Mutating an antibody Fv against a DciA family protein

The target is a DciA family protein from Ottowia thiooxydans, possibly just one domain of it: MQTYRRSTSVSLLQAVEGAPTLSHLSHLASQSAVRLALIRPLMPKLLQAAVQAGALEEGSWCLLVPNSAAAAKLRQMTPSLLEVLQARGHPVEKLRIKIITTTGQPGFRR

The starting Fv, with its heavy and light chains each numbered sequentially: VH: EVQLVQSGAEVKKPGESLKISCKGSGYTFTDYTIHWVRQAPGQRLEWMGSIIVRTGKPAYNQKFKDRFVFSLDTSVSTAYLQISSLKAEDTAVYYCARETLFVMAYWGQGTTVTVSS VL: DIQMTQSPSSVSASVGDRVTITCSASQGEYADFNWYQQKPGKAPKLLIYHDTNLQSGVPSRFSGSGSGTDFTLTISSLQPEDFATYYCQYSDDSTRTFGGGTKLEIK

This is the structural model for those sequences.
């Protein structure tokens, strides 16, 4: 049997007993936004304008960027950003970077 | 503690070559970019360029794209600046610096190079 | 490329004084500005990065401000250890350019 559940998702049994509420999902979104607010001012101006907050799941935090050049810059900063987040009481175990482009539209280039 | 320790002072003649080392410790060497900065006697700081340690890709200030080569030996956490065909105007203190958040946050102690006939 | 004007080139001041140093770049809409302190025979030390952020371990009497192409480093109450040369630095994706420096001397 094939499962498409994410490794960080609740198990089938837990999903039946404790499915996330809208309040829980709103809290996770707020936690992601708080983390981005802490580190965005530390970035170079051009990267500040391009980065968006993504999902925060069990210590794995996603940041969204418009193209591969922005992703490369953000990857170079990742060790420093994780250190700052730890020092400010909002630790993240892993930073994931995803490039967001829409079908038929080119991504941001630098 | 993050430290960058550079090789000692050099006295050279025009036309010779030299290689300055910069050894990083107290951090994961491959996680950060290394910059090189020159300061001639009594002059301002000059950015020479950088090298991304993870990829080995250098980027040079146009002024320094000839005769200056950045390189690495990650097995000993060391960055190198090689200067060939030395000229009197290459007399300067040369610094390495580790990038944090795209700014030069940690600096080596500097390497004094004197080029004279 | 980028032209940097840092002023004054030198300033004489007393302990406790408020000191301002200015830096102007020929362009800088999408650039960041950093400030360094350098004492004789020593490597530069980062004070302020990306316009206004105070580097860890730097006293709060140091602050950066400005916008566009004009930026200012302020020392609100000068201490004996602050007598040094100060450099601003323009930074963008491809280049870094230092200002000419400001020597801060005891009066």
């Amino acid at each position: 049997m094939q499962t498409y559940r994410r490794s960080t998702s609740v198990s089938l049994l837990q999903a039946v007993e404790g499915a996330p509420t809208l309040s829980h999902l709103s809290h996770l979104a707020s936690q992601s936004a708080v983390r981005l607010a802490l580190i965005r001012p530390l970035m170079p101006k051009l990267l500040q304008a391009a980065v968006q907050a993504g999902a925060l799941e069990e210590g794995s935090w996603c940041l969204l960027v418009p193209n591969s050049a922005a992703a490369a810059k953000l990857r170079q900063m990742t060790p420093s950003l994780l250190e700052v987040l730890q020092a400010r009481g909002h630790p993240v175990e892993k930073l994931r970077i995803k490039i967001i482009t829409t079908t038929g539209q080119p991504g941001f280039r630098r | 503690e993050v430290q960058l320790v550079q090789s000692g002072a050099e006295v050279k003649k025009p036309g010779e070559s030299l290689k300055i080392s910069c050894k990083g410790s107290g951090y994961t060497f491959t996680d950060y970019t290394i910059h090189w900065v020159r300061q001639a006697p009594g002059q301002r700081l000059e950015w020479m360029g950088s090298i991304i340690v993870r990829t080995g890709k250098p980027a040079y200030n146009q002024k320094f794209k000839d005769r200056f080569v950045f390189s690495l030996d990650t097995s000993v956490s060391t960055a190198y600046l090689q200067i060939s065909s030395l000229k009197a105007e290459d007399t300067a203190v040369y610094y390495c610096a580790r990038e944090t958040l795209f700014v030069m946050a940690y600096w080596g102690q500097g390497t004094t190079v004197t080029v004279s006939s | 490329d980028i032209q940097m004007t840092q002023s004054p080139s030198s300033v004489s001041a007393s302990v406790g004084d408020r000191v301002t140093i200015t830096c102007s770049a020929s362009q800088g809409e999408y650039a960041d500005f950093n400030w360094y302190q350098q004492k004789p025979g020593k490597a530069p030390k980062l004070l302020i990065y990306h316009d206004t952020n105070l580097q860890s371990g730097v006293p709060s009497r140091f602050s950066g401000s400005g916008s566009g192409t004009d930026f200012t480093l302020t020392i609100s109450s000068l201490q004996p250890e602050d007598f040094a040369t100060y450099y601003c630095q323009y930074s963008d994706d491809s280049t870094r350019t230092f200002g000419g420096g400001t020597k801060l001397e005891i009066k």

All structures and changes in binding described here are computed predictions, unconfirmed by measurement.

The starting Fv is the first template, the best design so far. What happens when it takes heavy L101S in CDR-H3 and light Y49I in the framework?

Result: The variant is much less likely to bind, by the model. Heavy L101 nestles among target L42, M77, S80 and L81, and light Y49 also leans on L42. The variant cannot be placed reliably. Shrinking both side chains probably uncovers this largely hydrophobic patch, though their effects cannot be separated.

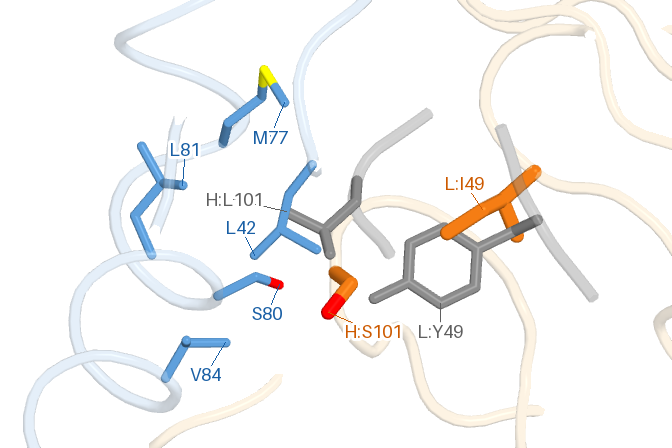
Heavy L101S and light Y49I near target L42, M77, S80 and L81, with old side chains gray, new ones orange and target residues blue. Each close-up shows one of several predicted models, with close polar atoms joined by dashes; a bond that most other predictions lack is treated as absent in the text.

How about heavy L101V, together with light G28R in CDR-L1?

Result: Again the model finds binding far less likely, and it gives no dependable pose. Valine is hydrophobic but shorter than leucine, and may not reach across target L42, M77 and L81. Light G28 has no lasting target contact, but replacing a glycine could reshape its loop.

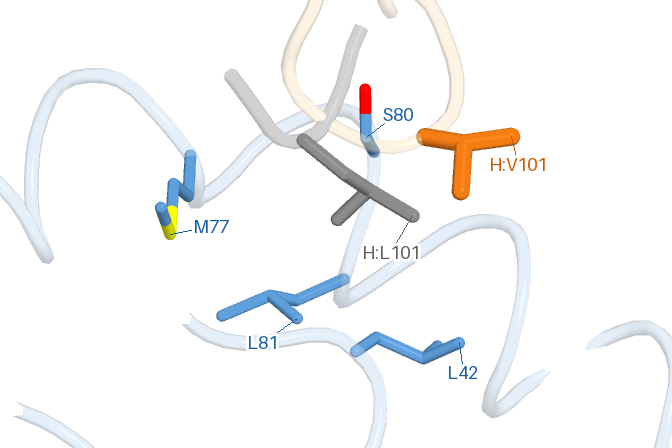
Heavy L101V beside target L42, M77, S80 and L81.

What follows from heavy E99H in CDR-H3 and light A31D in CDR-L1?

Result: The modelled chance of binding falls sharply. In the template, heavy E99 only grazes target Q76, and light A31 hydrogen-bonds through its backbone to target K45. The variant's position is uncertain, and these contacts do not explain so large a loss.

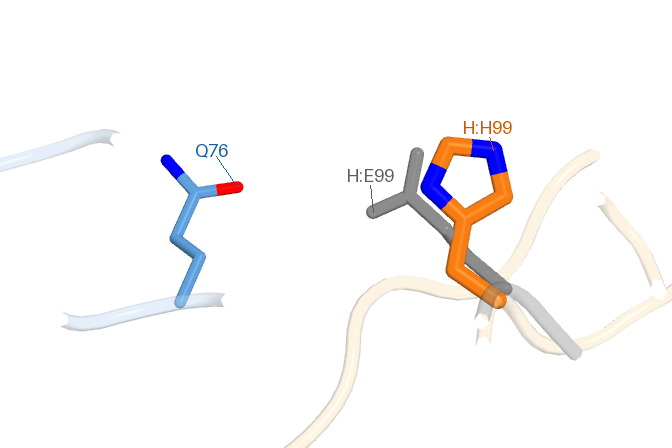
Heavy E99H near target Q76, with the variant laid onto the template's pose.

What if heavy F102Q in CDR-H3 is paired with light D93S in CDR-L3?

Result: This pair is much less likely to bind, by the model, which cannot settle on a pose. Heavy F102 lies against target P44, K73, Q76 and M77, while light D93 forms a salt bridge with K73. Glutamine offers less nonpolar surface and serine has no charge, so either could be responsible.

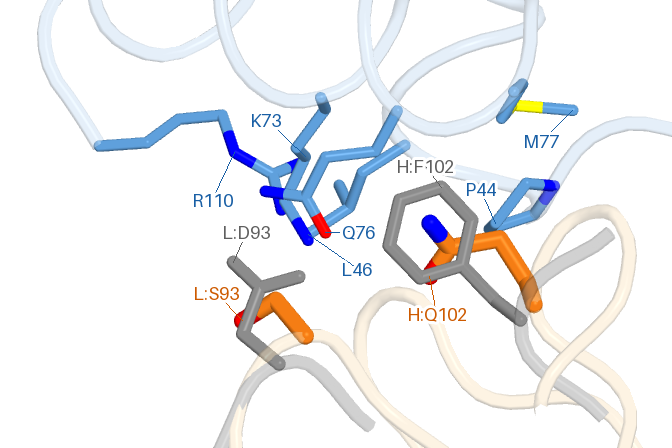
Heavy F102Q and light D93S laid onto the template's pose, near target P44, K73, Q76 and M77.

What does light Y30R, in CDR-L1, do by itself?

Result: By the model, the variant is more likely to bind, and it becomes the template. Tyrosine and arginine both rest against target L46, the arginine presumably using its carbon stem. An aromatic ring seems unnecessary here, but the retained contact does not account for the gain.

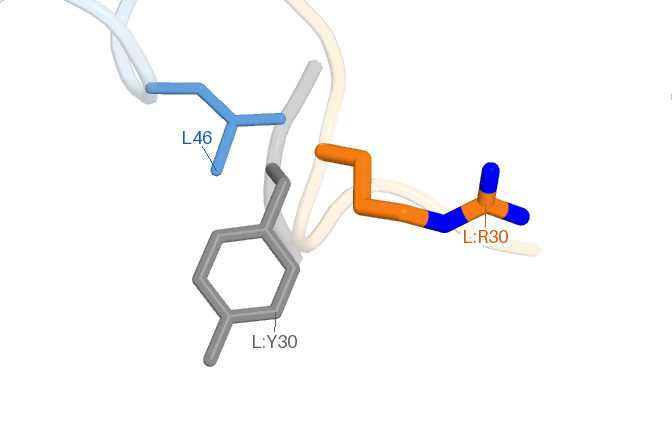
Light Y30R beside target L46.

How does the design respond to heavy T100N in CDR-H3 along with light R30D?

Result: Binding becomes more likely in the model, and both mutations enter the template. Heavy T100 only brushes target S80, whereas asparagine, with its longer polar side chain, hydrogen-bonds to it. Light D30 keeps the contact with target L46. The new bond is a plausible contributor, as is an acid near target K45, but neither mutation is tested alone.

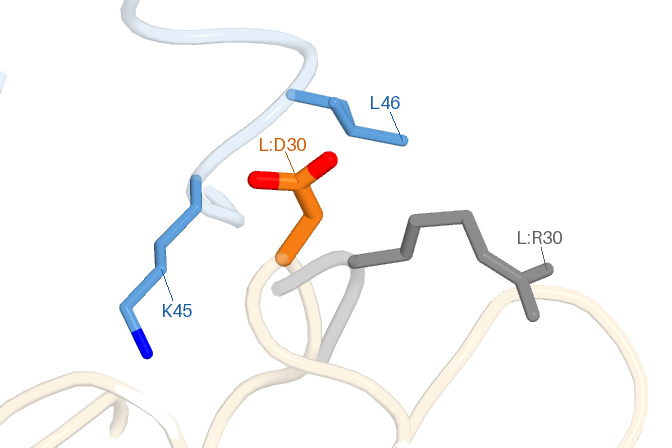
Light R30D near target K45 and L46.

What comes of light D30Y and A31Q in CDR-L1, plus light N53V in CDR-L2?

Result: The model rates this variant far less likely to bind. Light Y30 still meets target L46, and light Q31 keeps the backbone hydrogen bond to target K45. Light N53, however, hydrogen-bonds to the backbone of target P41, while valine only skims P41 and L42. That lost bond may explain part of the drop, which belongs to the mutations as a group.

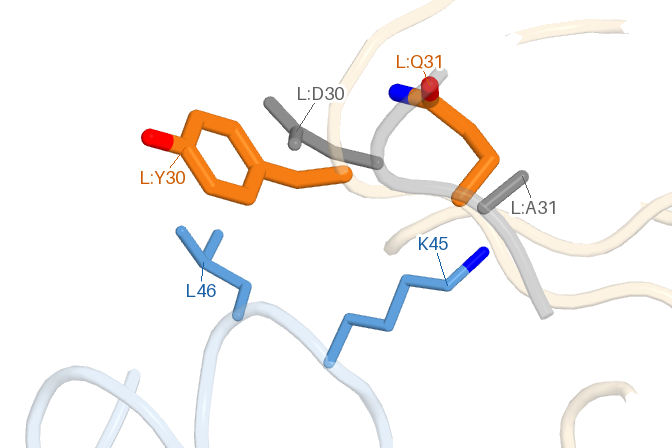
Light D30Y and A31Q near target K45 and L46.

What is the effect of heavy R54D, a charge reversal in CDR-H2?

Result: The variant is about as likely to bind as the template, by the model, so the template stands. Neither arginine nor aspartate holds a contact with the target, which fits the lack of response.

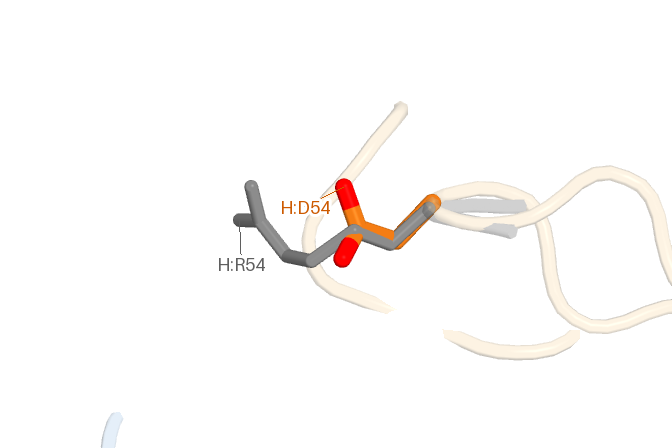
Heavy R54D, with no target residue close enough to draw.

And heavy K57E in CDR-H2, with light R96K in CDR-L3?

Result: The modelled likelihood of binding is essentially unchanged, and neither mutation is kept. The first reverses a charge and the second preserves one, but neither position engages the target before or after.

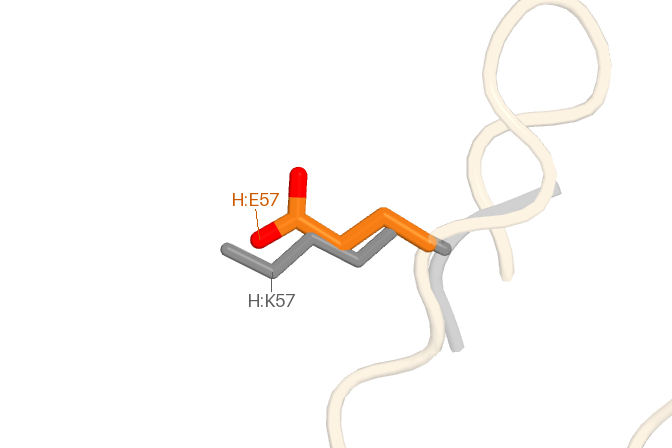
Heavy K57E, with no target residue near enough to show.

How do light D32S in CDR-L1 and light H50Y in CDR-L2 fare together?

Result: They leave the Fv much less likely to bind, by the model, with no trustworthy pose. Light D32 touches target P44 and hydrogen-bonds to the backbone of K45. Light H50 hydrogen-bonds to the backbone of target L42 and covers the loop residues M43 and P44. Backbone bonds demand precise geometry, so serine may fall short and tyrosine may overreach.

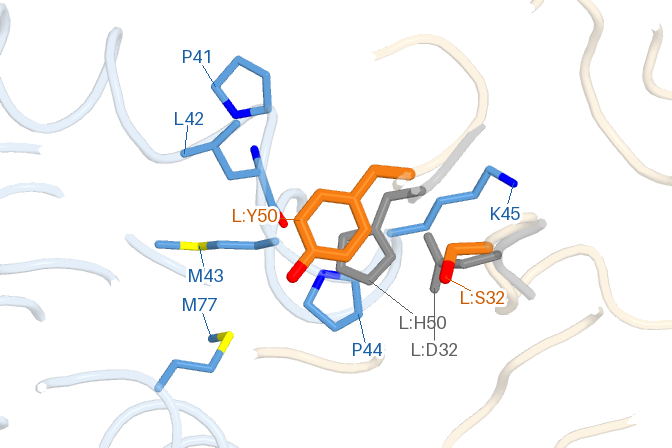
Light D32S and H50Y laid onto the template's pose, near target L42, M43, P44 and K45.

What about heavy Y32W in CDR-H1, combined with heavy F102L?

Result: The model sees about the same chance of binding, and the template is retained. Tryptophan extends heavy 32's contact from target P79 to S80 and E83, and heavy L101 gains a backbone hydrogen bond to S80. Heavy L102 meets target P44, K73, Q76 and M77 just as phenylalanine does. Leucine apparently suffices there, and added contacts need not mean a better design.

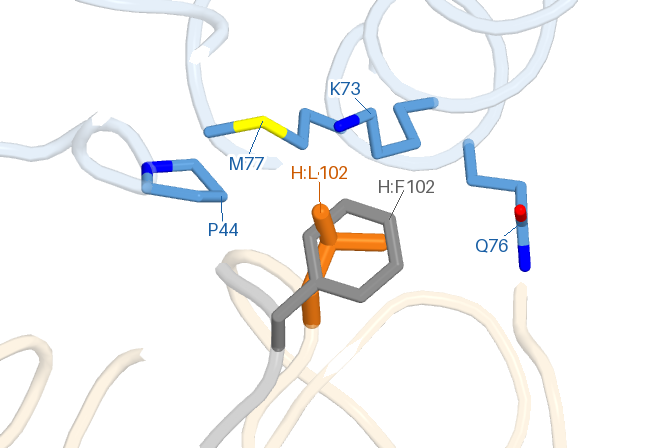
Heavy F102L among target P44, K73, Q76 and M77.

Where do heavy Y32S, light E29R and light D30L, all in the CDR1 loops, take the design?

Result: This variant is less likely to bind, by the model, and is set aside. Heavy S32 lets go of target P79, light R29 loses the glutamate's faint touch on target K45, and light L30 stays against target L46. Heavy L101 also slips off target L42 and L81. Losing the ring may loosen the heavy chain's seating, while the added positive charge may be unwelcome near K45.

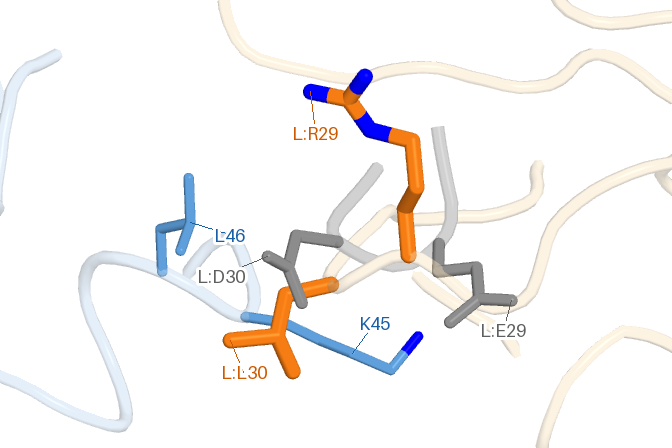
Light E29R and D30L near target K45 and L46.

What happens when heavy R54D, K57E and F102L are made together?

Result: The combination is more likely to bind, by the model, and becomes the template. Heavy D54 and E57 still stand clear of the target, and heavy L102 keeps phenylalanine's partners, target P44, K73, Q76 and M77. These contacts do not explain the gain, and each mutation has appeared in a variant that made no clear difference. Perhaps small effects add up, with a more negative Fv suiting a target rich in arginine and lysine.

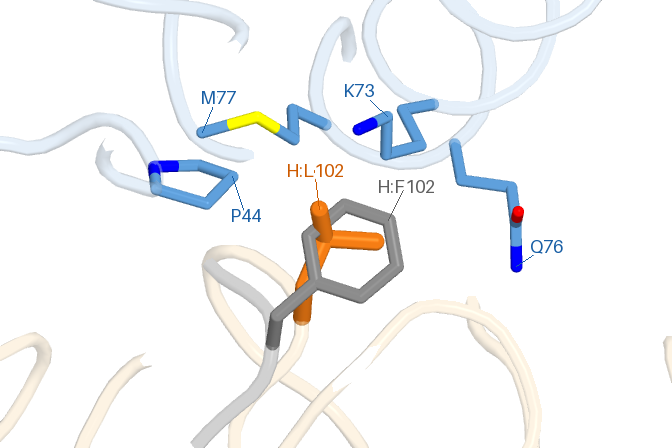
Heavy F102L against target P44, K73, Q76 and M77.

How does this template take heavy L101N and light N53Y?

Result: Binding is far less likely, according to the model. Heavy N101 touches target M77 and hydrogen-bonds to S80 and, through its backbone, to Q76, but it gives up leucine's contacts with L42 and L81. Heavy Y32 also leaves target P79. Light Y53 keeps the bond to target P41's backbone and the contact with L42, while adding contact with P41. The likeliest reading is that new polar bonds cannot replace leucine's hydrophobic fit.

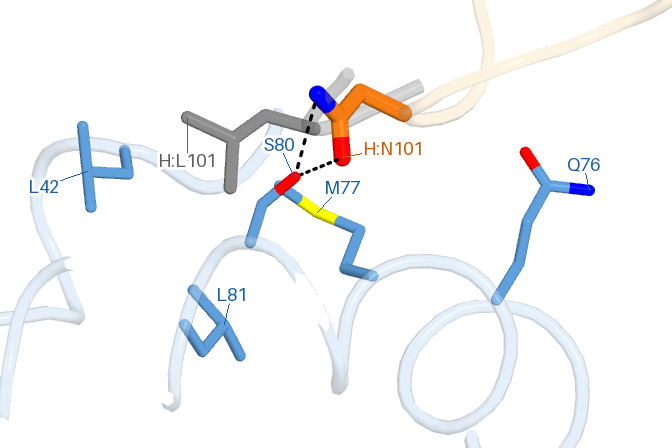
Heavy L101N near target L42, Q76, M77, S80 and L81.

What do heavy D31M in CDR-H1, heavy L101H and light H50L do as a set?

Result: By the model, the set is much less likely to bind. Heavy M31 lies against target P79 as aspartate does. Heavy H101 touches target L42 and hydrogen-bonds to S80 but loses M77 and L81, and heavy N100 loses its own bond to S80. Light L50 remains against target L42 and M43, without the backbone bond or the P44 contact, while light D93 gains packing against target K73. Swapping polar and hydrophobic character plausibly mismatches both heavy 101 and light 50.

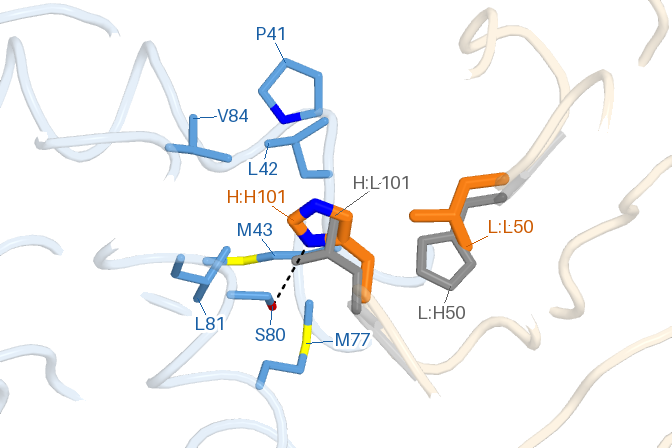
Heavy L101H and light H50L near target L42, M43, M77, S80 and L81.

What is the outcome of heavy Y32W with light D32N and light Y49A?

Result: The model puts the chance of binding far lower and finds no reliable placement. In this template, heavy Y32 rests on target P79 and hydrogen-bonds to E83. Tryptophan was tolerated there earlier, so suspicion leans toward the light chain. Asparagine removes light D32's charge beside target P44 and K45, and alanine strips away the ring covering target L42.

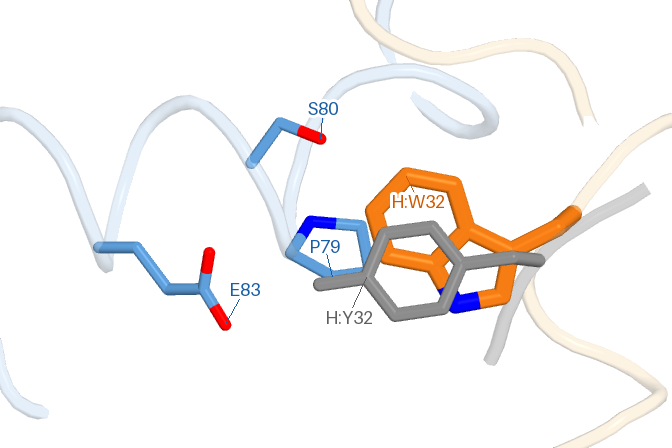
Heavy Y32W near target P79, S80 and E83.

What does heavy Y32F, which removes just a hydroxyl, do alone?

Result: The variant is about equally likely to bind, by the model, and tyrosine stays. Phenylalanine keeps the contact with target P79 but cannot hydrogen-bond to E83. That bond therefore appears to add little, perhaps because water can satisfy the glutamate equally well.

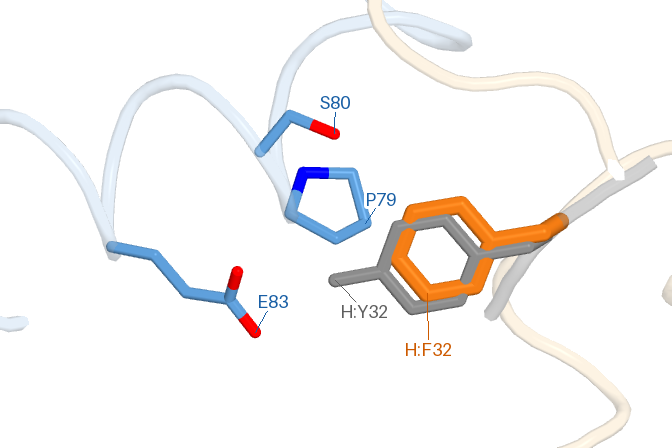
Heavy Y32F beside target P79, S80 and E83.

And what does light N53A do alone?

Result: It makes the Fv less likely to bind, by the model, and is not kept. Asparagine hydrogen-bonds to the backbone of target P41 and touches L42, whereas alanine only grazes P41. With nothing else mutated, the loss traces to this position and probably to those contacts.

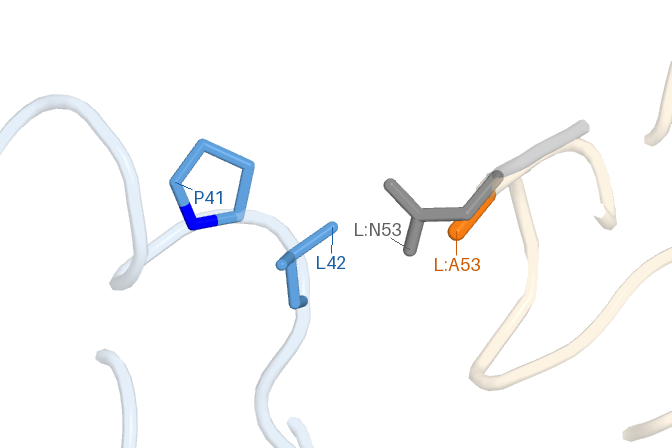
Light N53A near target P41 and L42.

The best design overall carries heavy R54D, K57E, T100N and F102L with light Y30D, and by the model it is much more likely to bind than the starting Fv: VH: EVQLVQSGAEVKKPGESLKISCKGSGYTFTDYTIHWVRQAPGQRLEWMGSIIVDTGEPAYNQKFKDRFVFSLDTSVSTAYLQISSLKAEDTAVYYCARENLLVMAYWGQGTTVTVSS VL: DIQMTQSPSSVSASVGDRVTITCSASQGEDADFNWYQQKPGKAPKLLIYHDTNLQSGVPSRFSGSGSGTDFTLTISSLQPEDFATYYCQYSDDSTRTFGGGTKLEIK

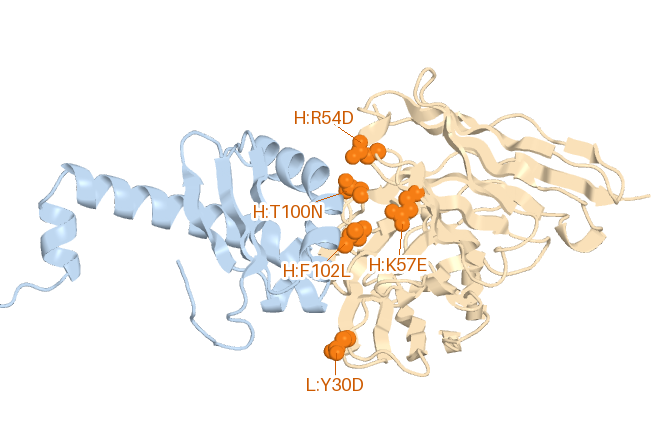
The whole final complex, with the target pale blue, the binder pale orange and side chains that differ from the start as orange spheres.

What, then, does this target want? The predictions favor hydrophobic side chains at heavy 101 and 102, set against its helices: leucine at 101 for target L42, M77 and L81, and leucine or phenylalanine at 102 for P44, K73, Q76 and M77. Beside them they favor asparagine at heavy 100 to bond with target S80, and an aromatic ring at heavy 32 over P79, with the hydroxyl optional.

On the light chain, they favor keeping D32, H50 and N53, which hydrogen-bond to the backbone of target K45, L42 and P41 respectively, and Y49 against L42. Of these, only N53 is tested alone. Light D51 and D93 form salt bridges with target K45 and K73, though D51 is never varied. Light 30 meets target L46 with very different side chains, and acids at heavy 54 and 57 may help from a distance.

The predictions argue against shorter or polar residues at heavy 101, where every replacement belongs to a much poorer variant, although always alongside other mutations. They also discourage removing the light chain's bonds to the target backbone, or giving up hydrophobic contact for extra hydrogen bonds.